The starting design was a 123-residue nanobody against a DUF952 domain-containing protein from the Terrabacteria group. It met the target with all three CDR loops and part of its framework. Every structure and binding outcome here was computed, not measured.

Target sequence: MKLTRTIFHITTRREWERALGQREYRAQSLEREGFIHCSTPSQILAVAEAFFSGHRGLVLLCIDPARLTSPLFYEGPEDYSYGYFPHVYGPVNLEAVSAVLPFDPGPDGRFHLPEGVPK

Starting design: QVQLVESGGGLVQAGGSLRLSCAASGRTFDIYLMAWFRQAPGKEREFVAAVLRSGRTKYADSVKGRFTISRDNAKNTVFLQMNSLKPEDTAVYYCAARVRSPGELFYGGEAYWGQGTQVTVSS

A model of the two together, with the target as the first chain:
């Protein structure tokens, strides 16, 4: 049985375009913290509201964990109510990114999961 | 603030073993994860192994079966037992500690790094 559940990463369109030129995606957290922050489907909207409210020019990277070449860890303090978060301990290889979707707040100022998220 | 001090590095022949230690001091109560990373000359720093306060462990594919991470929660010390060492394991090994961020979401927070300890594996 293989894990097929998509994980998500919020970044800017400009950062994604830079990754295309560099042939891999690197977030600033790799240098500062040692990994790239990702979210499960049940976590992503809470993360967007908590940390990206008021930001525009955002995209949602949809990542297939089975195609990642860097280690993937679900981790965090065990008492967090949203459970463990996926952390990618290295760059995200572009082949693992199955979709890149616009992810700005809607007209109501709130984030909604965009259409086109892979299953 | 957290301070991390690594020890146990050195020169070893291929096939040999070394045990690294990393002692955390300062505000250690909030540390939920300790980890080892390594950086070989001319390469980017890469993940090696991590252990949560609960004892749960994770490993990079390149070291699985050869390296074992463990921790002593009472002393906030993490260990890396390195067996069957290969020349490609030559690197500076860094200890890292992650402290919990405020609130219910684990997104952002503080990471602390040690100064590193050299491991050299000769053929």
């Amino acid at each position: 049985m293989k894990l097929t559940r998509t994980i998500f990463h919020i970044t800017t369109r400009r950062e994604w375009e830079r990754a295309l030129g560099q042939r891999e995606y690197r977030a600033q957290s790799l240098e500062r913290e040692g990994f790239i922050h990702c979210s499960t489907p049940s976590q992503i909207l809470a993360v967007a509201e908590a940390f990206f409210s008021g930001h525009r020019g955002l995209v949602l990277l949809c990542i297939d964990p089975a195609r990642l070449t860097s280690p993937l860890f679900y981790e965090g303090p065990e008492d967090y109510s949203y459970g463990y978060f996926p952390h990618v301990y290295g760059p995200v290889n572009l082949e693992a990114v199955s979709a890149v979707l616009p992810f700005d707040p809607g007209p109501d100022g709130r984030f909604h999961l965009p259409e086109g998220v892979p299953k | 603030q957290v301070q991390l001090v690594e020890s146990g590095g050195g020169l070893v022949q291929a096939g040999g073993s070394l045990r690294l230690s990393c002692a955390a001091s300062g505000r250690t109560f909030d540390i939920y994860l300790m980890a080892w990373f390594r950086q070989a000359p001319g390469k980017e720093r890469e993940f090696v192994a991590a252990v949560l306060r609960s004892g749960r462990t994770k490993y990079a594919d390149s070291v699985k079966g050869r390296f074992t991470i463990s921790r002593d929660n009472a002393k906030n010390t993490v260990f890396l037992q390195m067996n069957s060492l290969k020349p490609e394991d030559t690197a500076v090994y860094y200890c890292a500690a992650r402290v919990r961020s405020p609130g219910e979401l684990f997104y952002g927070g503080e990471a602390y790094w040690g100064q590193g300890t050299q491991v050299t594996v000769s053929s």

Numbering runs sequentially along each chain, not by an antibody scheme. In CDR3, the binder's Leu105, Phe106 and Tyr107 lay against an aromatic-rich surface that included the target's Phe51, Phe52, Tyr80 and Phe85. The binder's Arg98 and Arg100 formed salt bridges with the target's Glu33 and Asp79, respectively. CDR1 and CDR2 followed the target from Phe73 to Glu78, while the framework covered its Gly34 and Tyr89.

Each variant was made from the best design so far, called the parent sequence.

## Variant 1: position 104

The first edit put serine in place of Glu104, a CDR3 residue that only brushed the target's Tyr80, Ser81 and Tyr82. The predicted verdict on binding was strongly favorable, and the edit was kept. Ser104 merely grazed Tyr80, but the binder's Leu33 and Leu52 now reached the target's Phe73, and its Arg56 hydrogen-bonded to the target's Tyr74 backbone. The benefit was probably indirect, arising from how the binder settled.

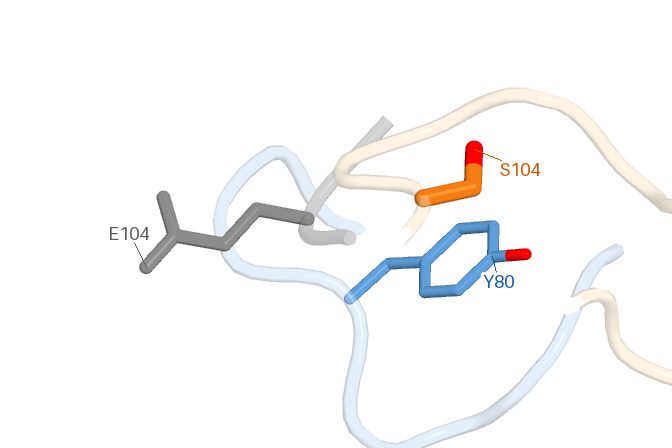
Serine (orange) in place of Glu104 (gray, from the old binder laid onto the new pose), beside the target's Tyr80 (blue). Here and below, any dashes link polar atoms that lie close in one sampled model; only those that persist from model to model count as bonds in the text.

## Variant 2: positions 104 and 106

Leucine went in place of Ser104, and isoleucine in place of Phe106, whose ring sat among the target's Ala46, Val47, Ala50, Phe51, Tyr82 and Phe85. Predicted binding fell far below the parent sequence's. No reliable pose emerged, and neither edit could be blamed individually.

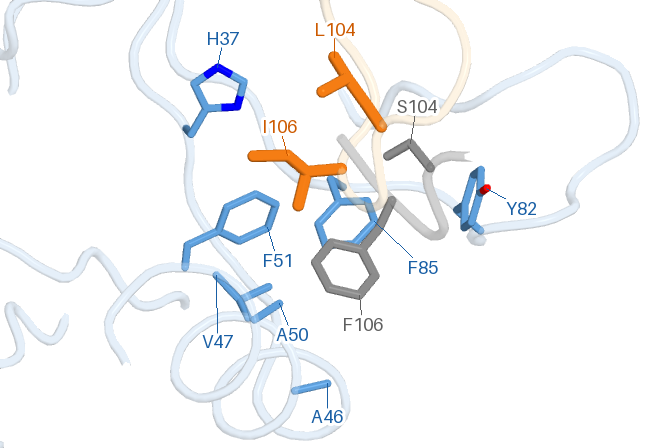
Leucine in place of Ser104 and isoleucine in place of Phe106, with the target's Val47, Phe51 and Phe85.

## Variant 3: position 104

This variant had glutamine in place of Ser104, which skimmed the target's Tyr80. The edit was expected to lower affinity sharply. Glutamine skimmed Tyr80 too, and small contact changes elsewhere did not explain so large a loss.

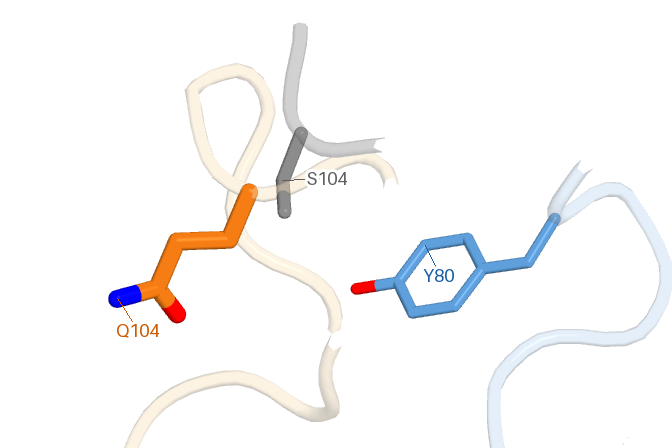
Glutamine in place of Ser104, beside the target's Tyr80.

## Variant 4: position 100

Tyrosine went in place of Arg100, which rested on the target's Pro77 and Tyr80 and paired with its Asp79. After this edit, the target was predicted to be bound far worse than by the parent sequence. Tyrosine cannot form that salt bridge, but without a trustworthy pose the cause remained open.

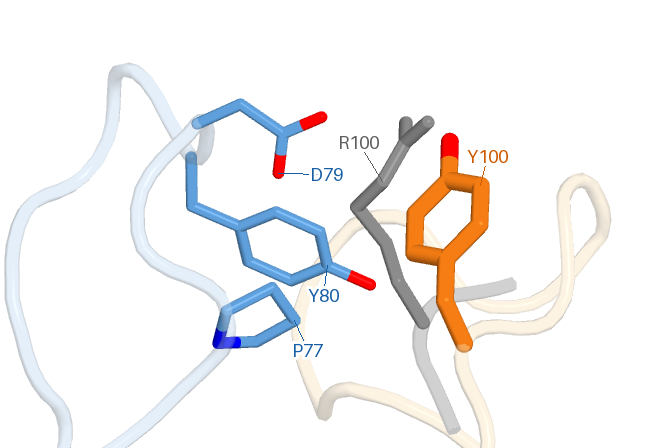
Tyrosine in place of Arg100, with the target's Pro77, Asp79 and Tyr80.

## Variant 5: position 52

In CDR2, serine went in place of Leu52, which leaned on the target's Phe73 and Glu75. With this edit, the binder was predicted to bind much less strongly. Ser52 found no stable partner, and the binder's Lys58 stopped packing against the target's Pro71 and Leu72. In this pose, leucine's nonpolar bulk probably steadied CDR2 against Phe73.

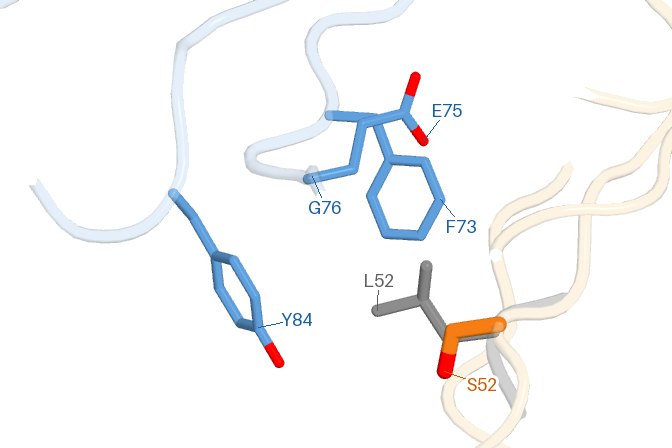
Serine in place of Leu52, with the target's Phe73 and Glu75.

## Variant 6: positions 58 and 100

Asparagine in place of Lys58 was combined with tyrosine in place of Arg100. The CDR2 lysine had lain along the target's Pro71, Leu72 and Phe73, hydrogen-bonding to the Leu72 backbone. Against the parent sequence, the modelled hold was firmer, and both edits were carried forward.

The pose shifted. Asn58 touched Phe73 and hydrogen-bonded to the target's Glu75, while Tyr100 lay on the target's Pro77 and Tyr80 without the Asp79 salt bridge. The binder's Phe47 moved onto Phe73 as its Leu33, Ala50 and Leu52 moved off. Since tyrosine alone had fared badly, the gain apparently depended on asparagine, by itself or through the pairing.

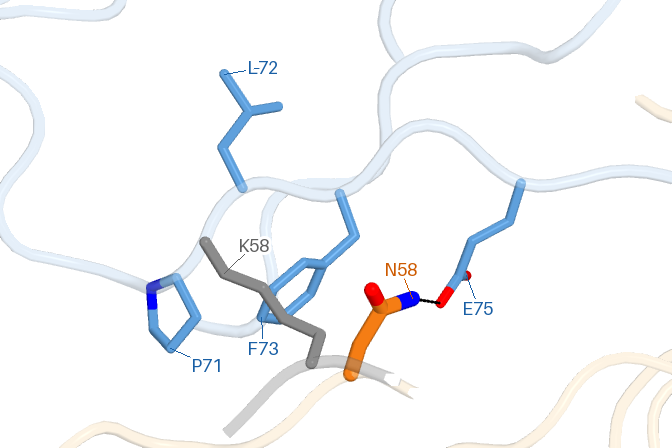
Asparagine in place of Lys58, with the target's Pro71, Leu72, Phe73 and Glu75.

## Variant 7: positions 32 and 107

Serine went in place of Tyr32, which covered the target's Gly76 and Pro77, and arginine in place of Tyr107, which nestled among its His37, Val47, Phe51 and Phe52. The computed verdict was strongly unfavorable. In a shifted pose, Ser32 hardly reached Gly76, while Arg107 kept Phe51 and hydrogen-bonded to the His37 backbone. Lost aromatic packing was a plausible cause, though the two edits could not be separated.

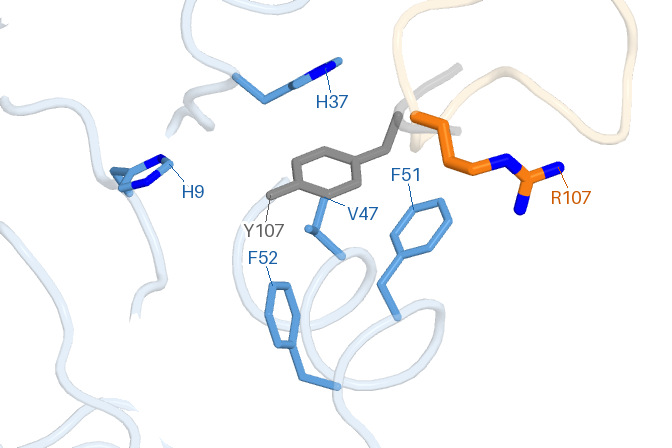
Arginine in place of Tyr107, with the target's His37, Val47, Phe51 and Phe52.

## Variant 8: position 104

Glutamine again went in place of Ser104, which now lightly touched the target's Phe51. The edit was expected to leave affinity about intact, and the parent sequence stayed. Gln104 made no lasting contact. The newer pose may have accommodated a side chain that had been costly before.

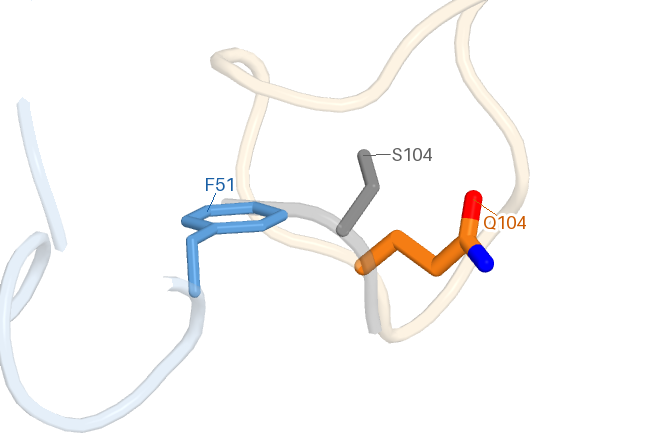
Glutamine in place of Ser104, near the target's Phe51.

## Variant 9: positions 58 and 98

Serine went in place of Asn58, the partner of the target's Phe73 and Glu75, and lysine in place of Arg98, which engaged its Glu33 and Phe35. Computed binding dropped steeply. The new residues kept their aromatic neighbors, but the Glu75 hydrogen bond and Glu33 salt bridge disappeared. Either edit, or both, could have been responsible.

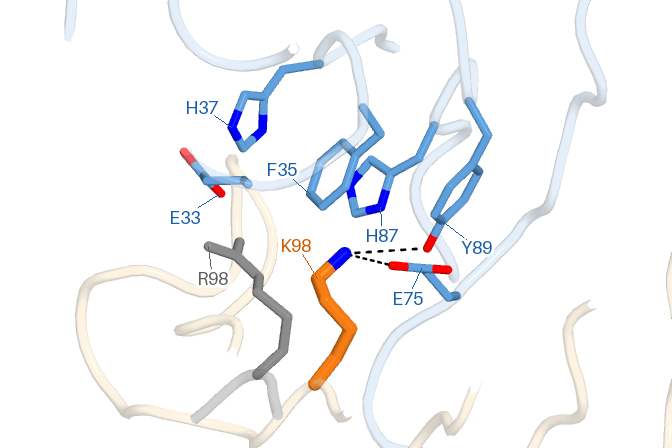
Lysine in place of Arg98, with the target's Glu33 and Phe35.

## Variant 10: position 52

Serine again went in place of Leu52, now resting on the target's Glu75 and Tyr84. The target was predicted to be bound about as well as by the parent sequence, which was retained. Ser52 hydrogen-bonded to the target's Glu78, perhaps offsetting the loss of the bond from the binder's Asn58 to Glu75. Leucine may also have mattered less once it had left the target's Phe73.

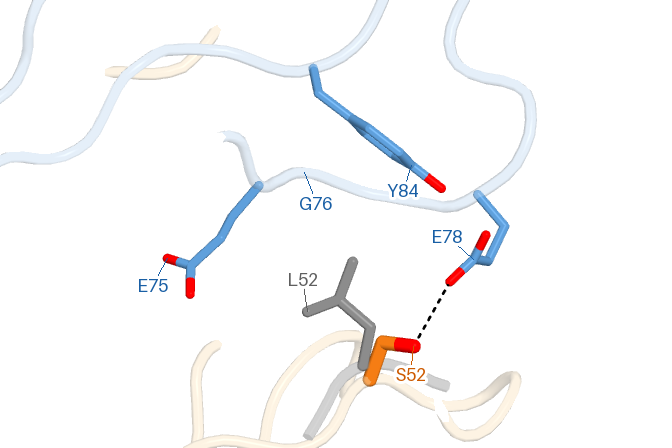
Serine in place of Leu52, with the target's Glu75, Glu78 and Tyr84.

## Variant 11: position 98

Histidine went in place of Arg98, which formed a salt bridge with the target's Glu33 and lay against its Phe35. Bearing this edit, the binder was predicted to bind more strongly, and it became the parent sequence. His98 kept Phe35 and hydrogen-bonded to the Glu33 backbone. A compact polar ring may have suited this spot better than a long, charged chain.

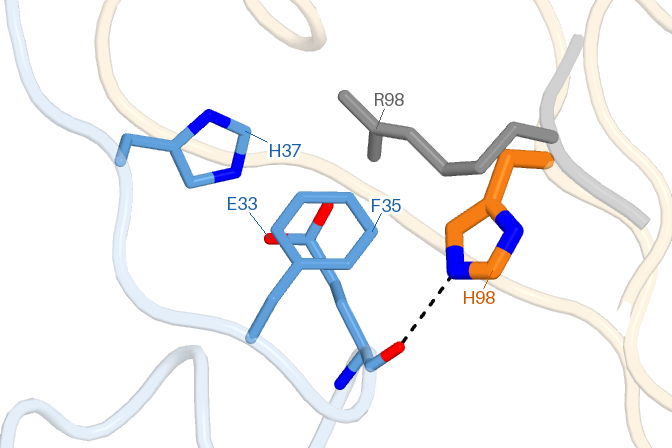
Histidine in place of Arg98, with the target's Glu33, Phe35 and His37.

## Variant 12: position 58

Lysine returned in place of Asn58, which touched the target's Phe73 and hydrogen-bonded to its Glu75. The modelled hold was far looser than the parent sequence's. Lys58 kept Phe73 but bonded to the target's Tyr74 backbone instead of Glu75. This reversal isolated asparagine's value. Its short amide probably fitted better, since losing the Glu75 bond had been tolerated in variant 10.

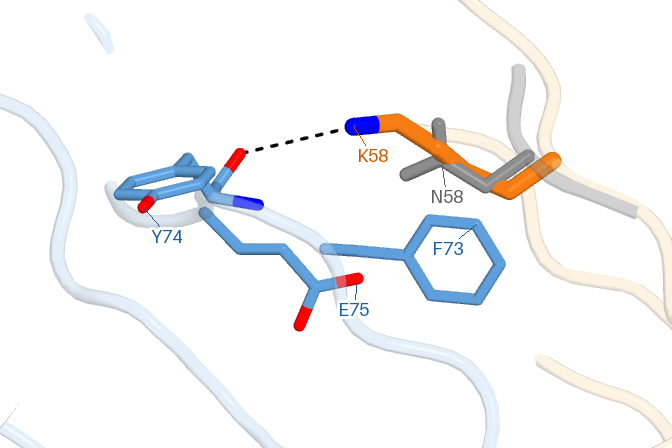
Lysine in place of Asn58, with the target's Phe73, Tyr74 and Glu75.

## Variant 13: position 104

Threonine went in place of Ser104, by now just within reach of the target's His37. The predicted verdict was neutral, and serine stayed. Thr104 brushed the target's Tyr80, and a few contacts gained elsewhere brought no clear benefit. This peripheral position seemed to have room for an extra methyl group.

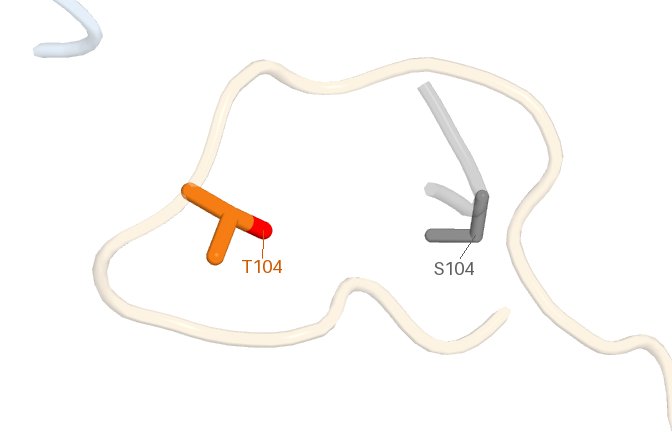
Threonine in place of Ser104, with the old binder laid onto the new pose.

## Variant 14: position 106

Histidine went in place of Phe106, which pressed against the target's Val47, Ala50, Tyr80, Tyr82 and Phe85. Computed binding was essentially flat, and the edit was not kept. His106 lay against the target's Pro77 and Tyr80, suggesting that another ring could find alternative packing.

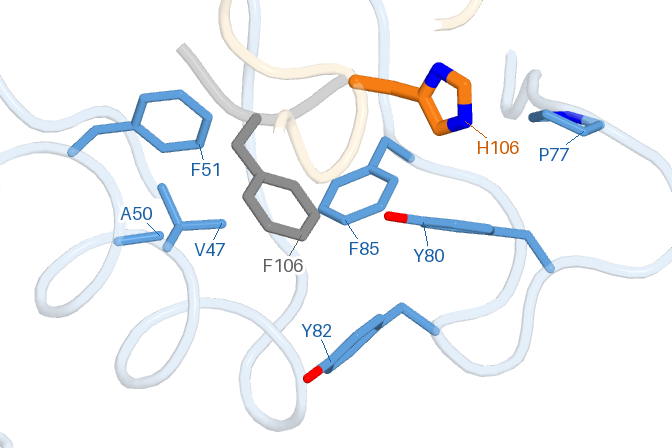
Histidine in place of Phe106, with the target's Val47, Pro77, Tyr80 and Phe85.

## Variant 15: position 50

Lysine went in place of the binder's Ala50, a CDR2 residue in faint contact with the target's Glu75 and Tyr89. The edit was expected to lower affinity. Lys50 packed against both and the target's Phe73, and formed a salt bridge with Glu75, but the binder's Leu52 and Asn58 lost their Glu75 contacts. The long side chain probably displaced more than it contributed.

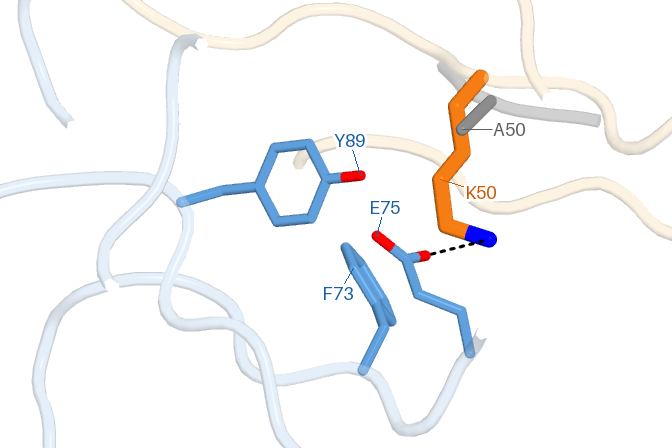
Lysine in place of Ala50, with the target's Phe73, Glu75 and Tyr89.

## Variant 16: position 32

In CDR1, arginine went in place of Tyr32, which lay over the target's Gly76 and Pro77. The target was then predicted to be bound worse than by the parent sequence. Arg32 traded that packing for a salt bridge with the target's Asp79, apparently a poor exchange for a flat ring against a glycine and proline.

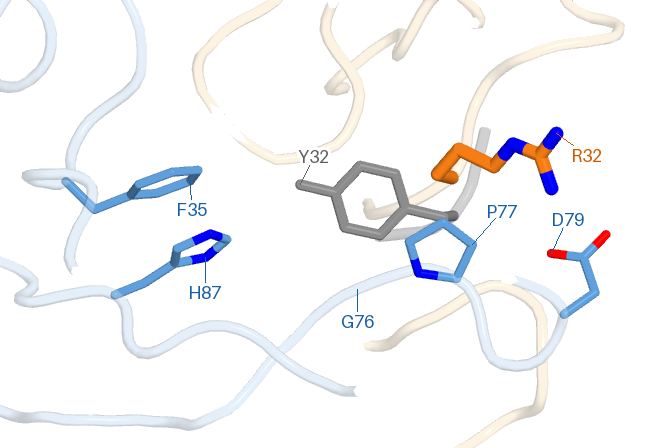
Arginine in place of Tyr32, with the target's Gly76, Pro77 and Asp79.

## Variant 17: position 100

Leucine went in place of Tyr100, which rested on the target's Pro77 and Tyr80. The modelled hold was neither clearly firmer nor looser, so tyrosine remained. Leu100 kept only Pro77, suggesting that nonpolar contact with the proline sufficed in this pose.

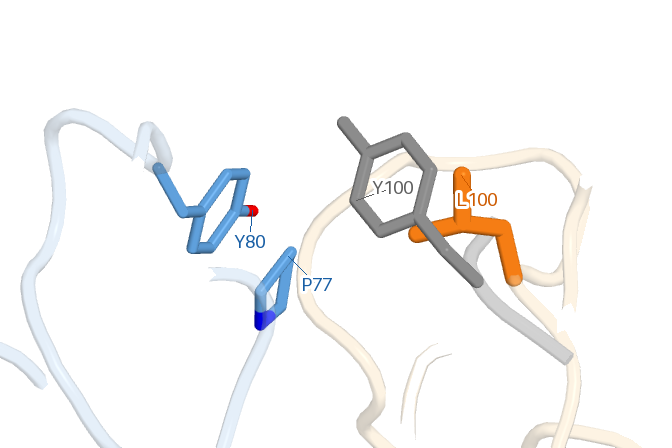
Leucine in place of Tyr100, with the target's Pro77 and Tyr80.

## What the target wants

The best design was variant 11, carrying Asn58, His98, Tyr100 and Ser104. It was predicted to bind far better than the starting design, with a confidently modelled interface.

Final design: QVQLVESGGGLVQAGGSLRLSCAASGRTFDIYLMAWFRQAPGKEREFVAAVLRSGRTNYADSVKGRFTISRDNAKNTVFLQMNSLKPEDTAVYYCAAHVYSPGSLFYGGEAYWGQGTQVTVSS

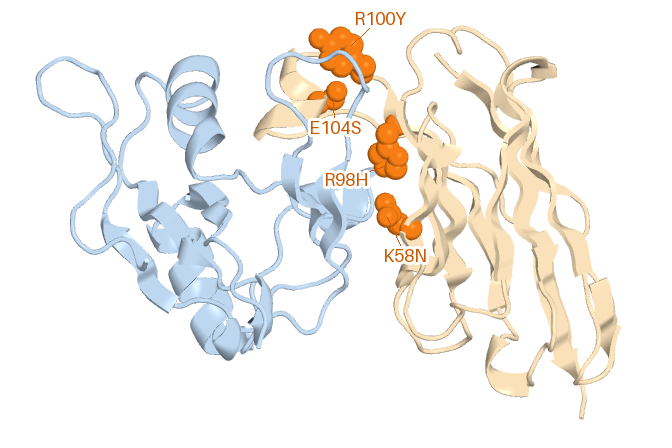
The final complex, with the target pale blue, the binder pale orange and the side chains changed from the start as orange spheres.

The predictions favor a binder that covers the target's nonpolar patches with rings: Tyr32 on Gly76 and Pro77, Phe106 near Tyr80 and Phe85, and Tyr107 on Phe51 and Phe52. Histidine can serve at binder position 106, and leucine at 100 alongside Asn58. The framework's Phe37, Phe47 and Trp113 add packing, though they were never edited.

At the polar sites, the predictions favor compact hydrogen-bonding side chains, with asparagine at 58 facing the target's Glu75 and histidine at 98 beside its Glu33 and Phe35. Small residues suit binder positions 50 and 104, and leucine is the safer choice at 52.

They disfavor lysine at 50 or 58 and arginine at 32, even where a new salt bridge forms. They also advise retesting edits after a pose shifts, since the same changes at 52 and 104 went from very costly to neutral.